The target is a CdiA-CT RNase A domain-containing protein from Gammaproteobacteria, and its sequence here may be a single domain: MNPKSHFLERHGAQTSLESQLGRATNGVNPTTGAQQRTPMAATRFDSHRDQLNAIQRAQTIQRQSGGAVTKATIPYGRRIGEGYSKAGPTYGTSSTATVILTPNGQAITAYPVWGR

The starting binder is a 126-residue nanobody: QVQLVESGGGLVQAGGSLRLSCAASGLTSSVLSMAWFRRAPGKEREFVAAIWLKSGSTYYADSVKGRFTISRDHAKNTVSLQMNSLRPEDTAVYYCAAISTAIELDDIREEYADYWGQGTRVTVSA

Co-folded model of the target and the binder:
Amino acid sequence: MNPKSHFLERHGAQTSLESQLGRATNGVNPTTGAQQRTPMAATRFDSHRDQLNAIQRAQTIQRQSGGAVTKATIPYGRRIGEGYSKAGPTYGTSSTATVILTPNGQAITAYPVWGR
Amino acid sequence: QVQLVESGGGLVQAGGSLRLSCAASGLTSSVLSMAWFRRAPGKEREFVAAIWLKSGSTYYADSVKGRFTISRDHAKNTVSLQMNSLRPEDTAVYYCAAISTAIELDDIREEYADYWGQGTRVTVSA
Repeated sequence: MNPKSHFLERHGAQTSLESQLGRATNGVNPTTGAQQRTPMAATRFDSHRDQLNAIQRAQTIQRQSGGAVTKATIPYGRRIGEGYSKAGPTYGTSSTATVILTPNGQAITAYPVWGR
Repeated sequence: QVQLVESGGGLVQAGGSLRLSCAASGLTSSVLSMAWFRRAPGKEREFVAAIWLKSGSTYYADSVKGRFTISRDHAKNTVSLQMNSLRPEDTAVYYCAAISTAIELDDIREEYADYWGQGTRVTVSA
């Protein structure tokens, strides 16, 4: 697992809701008005354990699919995260994670899917 | 663009066998797995079996495990369901579904299916 580069910093349980709100609302450079980062949903996991479990389940899916899967959907029967919708932004919870793996099974990112 | 057509349904006596086929056209590389569902009279549609198209790995509902076999024809874009030891409670309309969501086969529910066939009727008489 590469915990320092992207998904721990953006989606880990240690991140604040304030930082997730900032990520969800930042679609336009406030200085120039012309620059455009598309706003995107921004979420965090409720626990590191849920994040790790989602990654492990995705790795199992990748093996079972014969290596066909690099982006896996991991549903839960309970809340596993929270955050803000794309543009607008609206608070919501999540019971489904998305995990993206390299072809050799290393996690690139893992995040709760807002509103799902 | 993706079209699924089921065939092979009919009337059969209990203890008998049927083989269902799902002919798929227009499948893209985004379709990862295929599944059979069924709807019995007065009931909700339920999962029967699923298969990963690349690996051939399968999963079965408990009610059909050991009696039904899902398989794919590597020469064609078809998925089949061999149904043995049929019982009256297997009477249903059987549907083929294609799934592009990368989800464990045992978590597949009808809301994950992106494409559906129109169904083929199976009637199992006592």

Numbering is sequential along each chain and follows no antibody scheme. All structures are predicted, and every change in binding is a computational estimate from those structures, with nothing measured.

The site spans helical target residues R57, I61, Q64 and S65, a loop from G66 to V69, and strand residues from K71 to P75. The nanobody's CDR2 meets the helix and loop through W52, K54, S55 and S57. Its CDR3 runs beside the strand at T101, A102 and I103, while E104 and D107 form salt bridges with target R57. Each mutant is built on, and compared with, the incumbent, the best design so far.

## Mutant 1: Y112M

Y112M in CDR3 reduces predicted binding. The tyrosine only grazes target P75, and methionine makes no lasting contact. Over in CDR2, K54 also loses its hydrogen bond and packing with target G66. The aromatic ring may therefore help position the binding loops, despite its marginal direct contact.

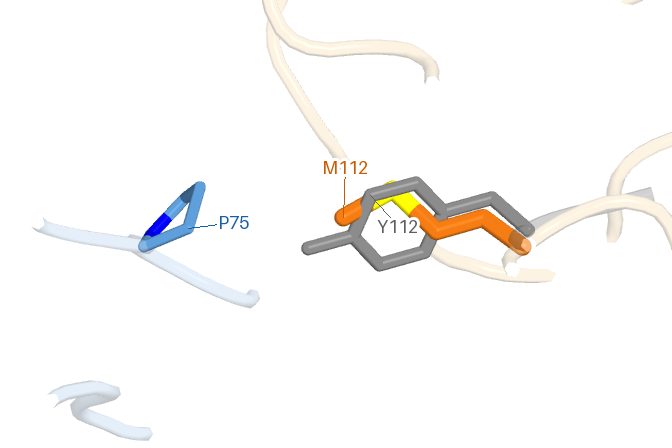
Y112M beside target P75, with the old side chain gray, the new one orange and the target blue. These views use one predicted model apiece and draw its polar contacts as dashes; a bond that most other predictions lack is treated as absent in the text.

## Mutant 2: S55F

With S55F in CDR2, predicted binding is much weaker. Serine hydrogen-bonds to the backbone of target Q64 and rests against S65. Phenylalanine has no hydroxyl and probably needs more room than the end of this helix offers, although the mutant cannot be placed reliably enough to tell.

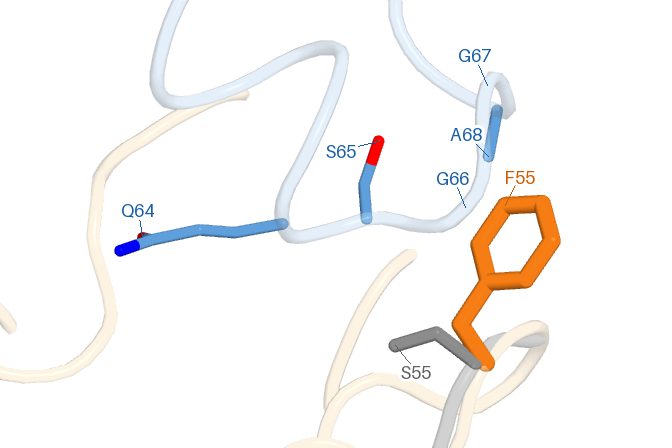
S55F overlaid on the earlier design's pose, beside target residues Q64 to A68.

## Mutant 3: W52R

The CDR2 swap W52R gives a far poorer predicted binder. Tryptophan lies across target I61, Q64, S65 and V69, bridging helix and loop. With arginine, the binding geometry is uncertain. A flexible, charged chain is probably a poor substitute for a broad ring over the nonpolar I61 and V69.

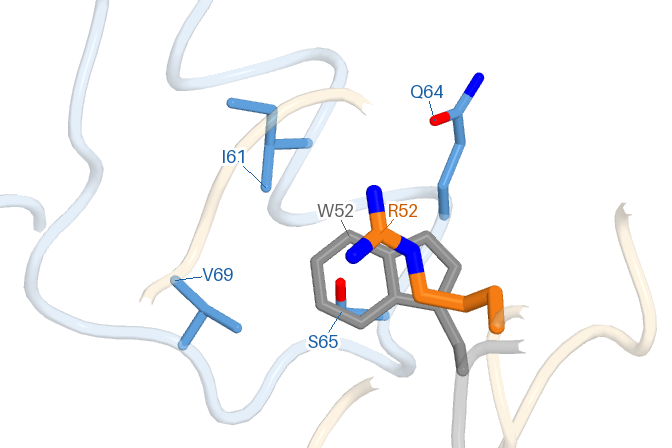
W52R with target I61, Q64, S65 and V69.

## Mutant 4: K54I

K54I in CDR2 leaves predicted binding essentially unchanged. Lysine hydrogen-bonds to the backbone of target G66 and lies against G66 and A68, whereas isoleucine only brushes these residues and S65. The lysine's hydrogen bond thus appears dispensable, but with no gain the incumbent keeps K54.

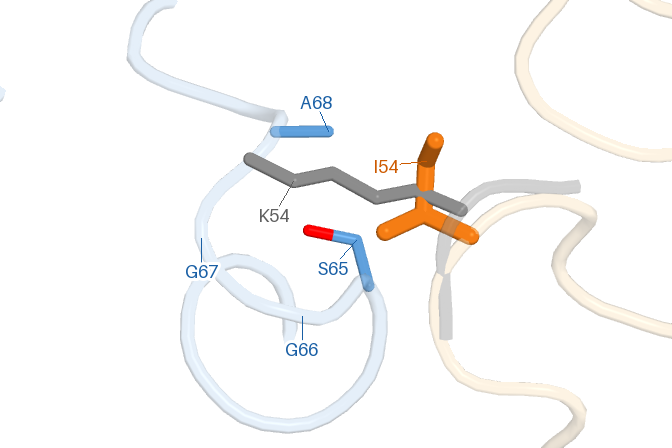
K54I with target S65, G66, G67 and A68.

## Mutant 5: T101A

T101A in CDR3 is computed to be unfavorable. Threonine sits against T73 in the target strand, and the alanine mutant has no dependable placement. Threonine's β-branched side chain suits extended backbones, so trimming it may cost both packing and local shape.

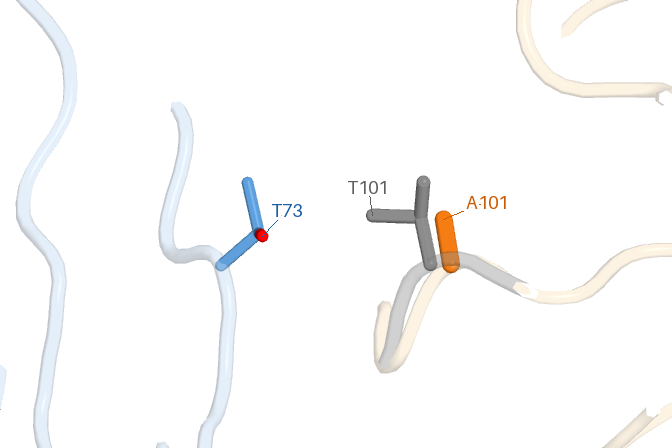
T101A beside target T73.

## Mutant 6: S57T

Predicted binding is about the same with S57T in CDR2. Both serine and threonine hydrogen-bond to the backbone of target Q64, and the added methyl group seems to matter little. S57 stays.

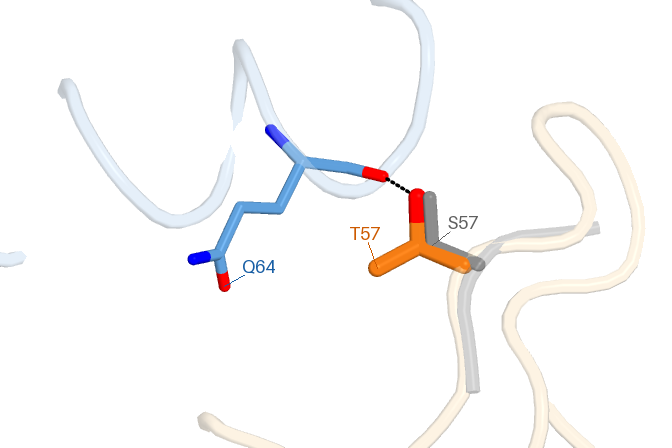
S57T beside target Q64.

## Mutant 7: A102I

A102I in CDR3 is expected to reduce affinity sharply. Alanine touches target V69, and its backbone hydrogen-bonds to that of target T73. No reliable arrangement emerges for isoleucine. Backbone pairing needs a close approach, which a bulky, branched side chain could obstruct.

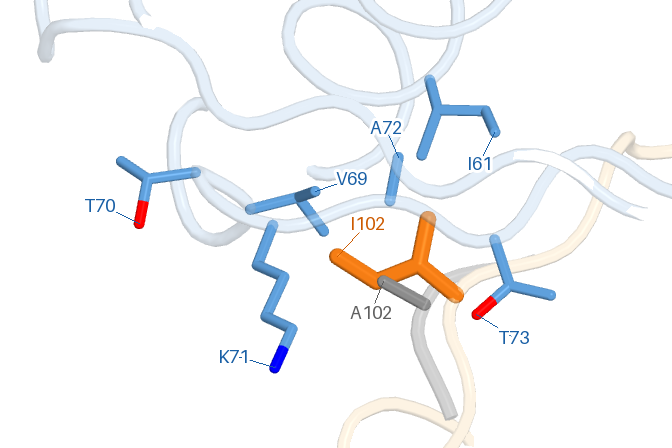
A102I overlaid on the earlier design's pose, with target I61 and V69 to T73.

## Mutant 8: A102G

With A102G, predicted binding is much stronger, and this mutant becomes the incumbent. Glycine keeps the backbone hydrogen bond to target T73 but gives up the contact with V69. Binder S57 also loses its hydrogen bond to target Q64, and binder E104 its salt bridge to target R57.

These losses do not explain the gain. One possibility is that glycine, with no side chain and greater backbone freedom, lets CDR3 settle against the strand with less strain.

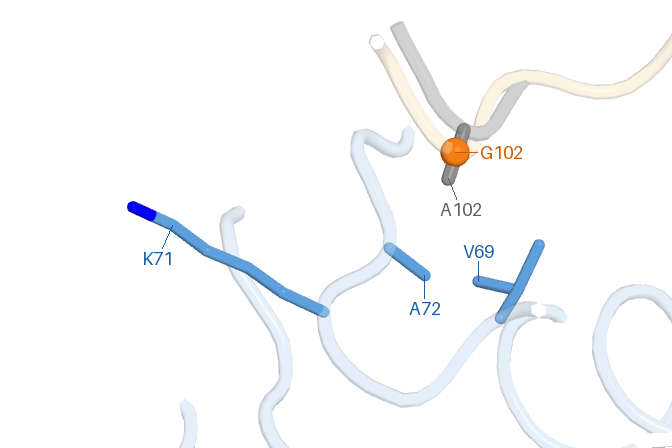
A102G with target V69, K71 and A72.

## Mutant 9: W52Y/I103Q

The double swap W52Y/I103Q greatly reduces predicted binding. In the incumbent, W52 covers target I61, Q64, S65 and V69, while I103 in CDR3 leans on target P75. The mutant's contacts cannot be assigned with confidence. One swap shrinks an aromatic surface and the other makes a nonpolar contact residue polar, and this mutant alone cannot separate their effects.

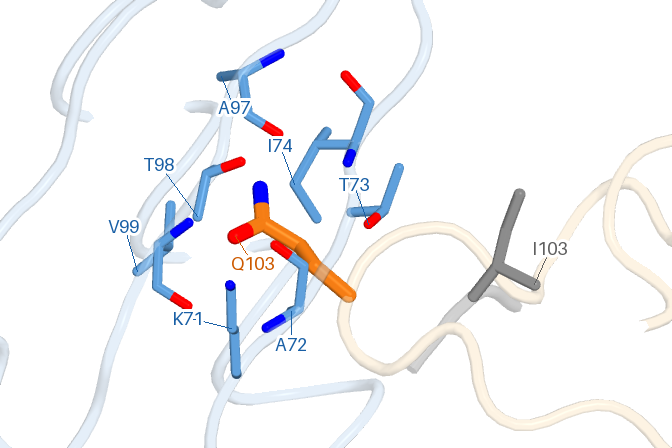
I103Q overlaid on the earlier design's pose, with target K71 to I74 and A97 to V99.

## Mutant 10: A113V

A113V in CDR3 improves predicted binding and joins A102G in the incumbent. Neither alanine nor valine makes a persistent contact with the target, so the interface offers no direct explanation. The larger nonpolar side chain might support the conformation of CDR3 from within the nanobody.

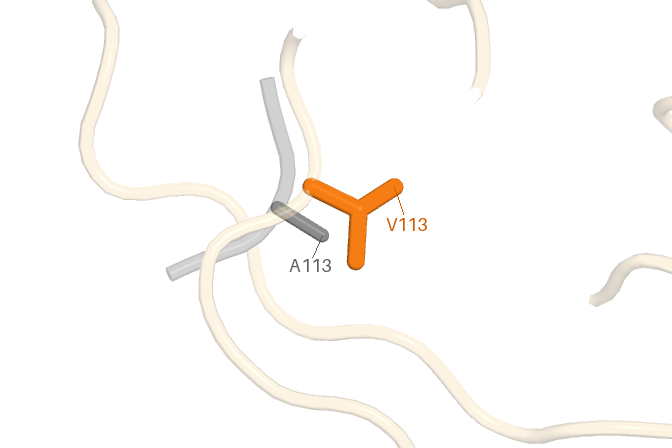
A113V, with no target residue near enough to be drawn.

## Mutant 11: S57N

S57N is computed to be roughly neutral and is not carried forward. In this incumbent, serine only skims target Q64, while asparagine hydrogen-bonds to its backbone. Regaining that bond brings no clear benefit, perhaps because it merely replaces hydrogen bonds to water.

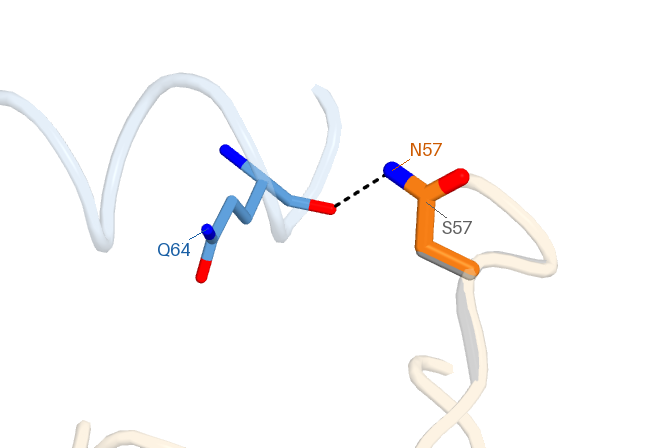
S57N beside target Q64.

## Mutant 12: E104A/D106S

E104A/D106S in CDR3 gives a better predicted binder, and both swaps enter the incumbent. E104, already without its salt bridge, rests on target I61, and alanine preserves that contact. Position 106 has no regular target partner as either aspartate or serine. Removing two unpaired negative charges may lower the cost of shedding water, especially beside the nonpolar I61, but neither swap can be credited alone.

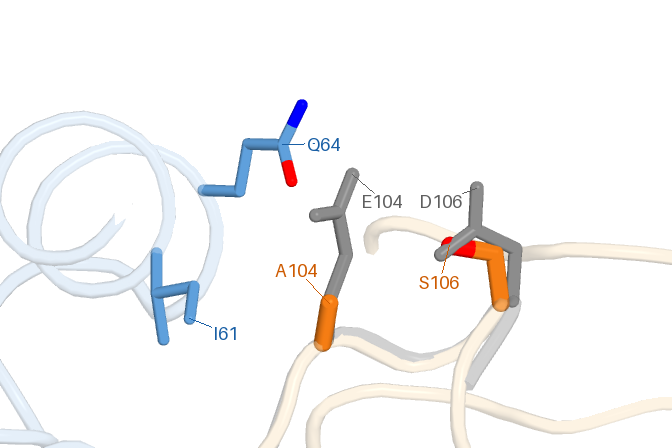
E104A/D106S with target I61 and Q64.

## Mutant 13: S55N

S55N makes little difference to predicted binding, so serine remains. Asparagine keeps the hydrogen bond to the backbone of target Q64 and shifts its packing from S65 to G66, while binder W52 loses contact with Q64. Taken with S55F, this suggests that the position suits compact hydrogen-bond donors.

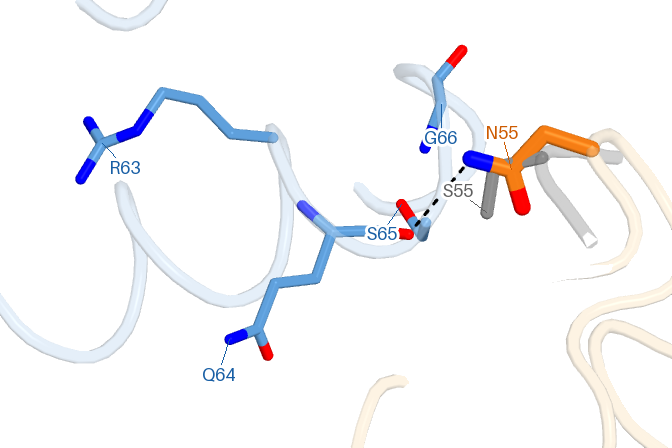
S55N with target R63, Q64, S65 and G66.

## Mutant 14: W52Y

On its own, W52Y leaves predicted binding about level, and the incumbent retains tryptophan. Tyrosine still contacts target Q64 and S65, though no longer I61 or V69. Since arginine is poorly tolerated here, an aromatic ring may matter more than tryptophan's full reach. The result also points to I103Q as the likelier liability in mutant 9, although the incumbent has changed in between.

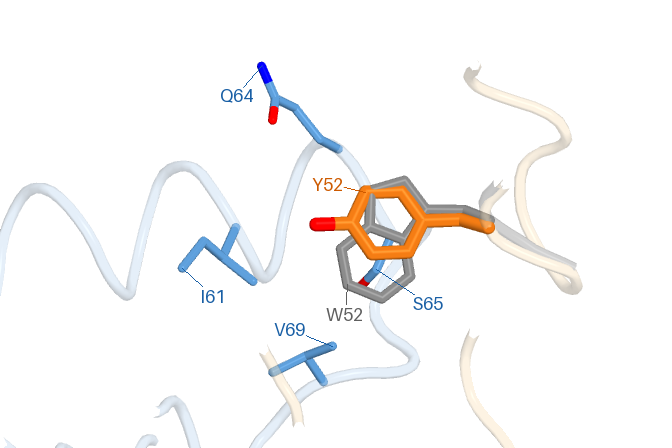
W52Y with target I61, Q64, S65 and V69.

## Mutant 15: G102Y

G102Y is computed to be strongly unfavorable. Tyrosine retains the backbone pairing with target T73, adds a hydrogen bond to S65, and contacts I61, Q62, S65, T70, K71 and A72. Meanwhile, binder L32 and K54 lose their contacts with target A68, and binder W52 its contact with target V69. The ring appears to wedge between helix and strand, disturbing the nanobody's fit against the target loop. Extra contacts at one position need not improve the whole interface.

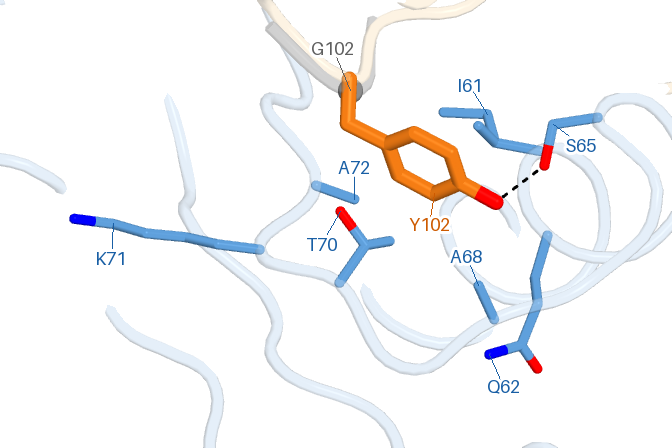
G102Y with target I61, Q62, S65, A68, T70, K71 and A72.

## Mutant 16: K54R

No appreciable change in affinity is expected from K54R, and lysine stays. Arginine preserves the packing against target G66 and A68 but lacks the hydrogen bond to the G66 backbone. As with K54I, that bond seems to contribute little.

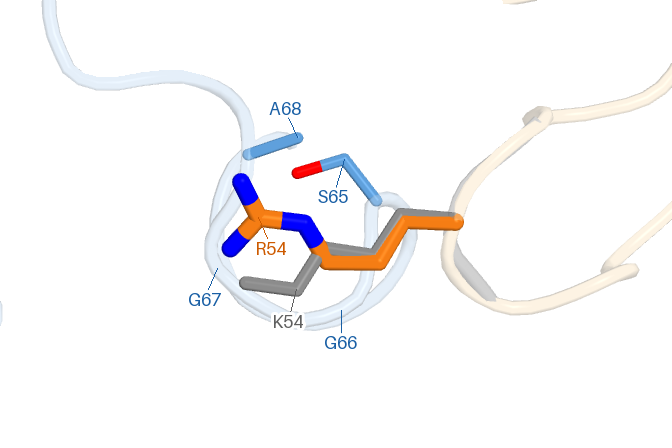
K54R with target S65, G66, G67 and A68.

## What the target wants

The best design carries A102G/E104A/D106S/A113V. Its predicted binding is much stronger than that of the starting nanobody, and its interface is modelled with confidence.

Its sequence is: QVQLVESGGGLVQAGGSLRLSCAASGLTSSVLSMAWFRRAPGKEREFVAAIWLKSGSTYYADSVKGRFTISRDHAKNTVSLQMNSLRPEDTAVYYCAAISTGIALSDIREEYVDYWGQGTRVTVSA

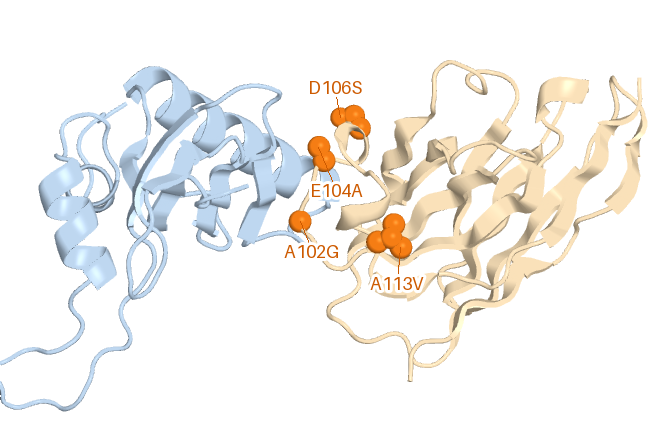
The final complex, with the target pale blue, the binder pale orange and the side chains that differ from the start as orange spheres.

The predictions favor a binder whose CDR3 backbone pairs with the target strand at T73. Glycine is the best of the residues tried at binder position 102, with alanine well behind and the bulky isoleucine and tyrosine to be avoided. On either side, threonine is preferred to alanine at 101, against target T73, and the nonpolar I103 is probably worth keeping against target P75. Binder D107 supplies the remaining salt bridge to target R57, though no swap tests it. Valine at 113 is favored, as is the combination of alanine at 104 and serine at 106 in place of two acidic residues.

Over the target's helix and loop, the predictions favor an aromatic residue, tryptophan or tyrosine, at binder position 52 and a small polar one, serine or asparagine, at 55. Arginine at 52 and phenylalanine at 55 both carry large computed penalties. Positions 54 and 57 are more forgiving, accepting every swap tried with little predicted change.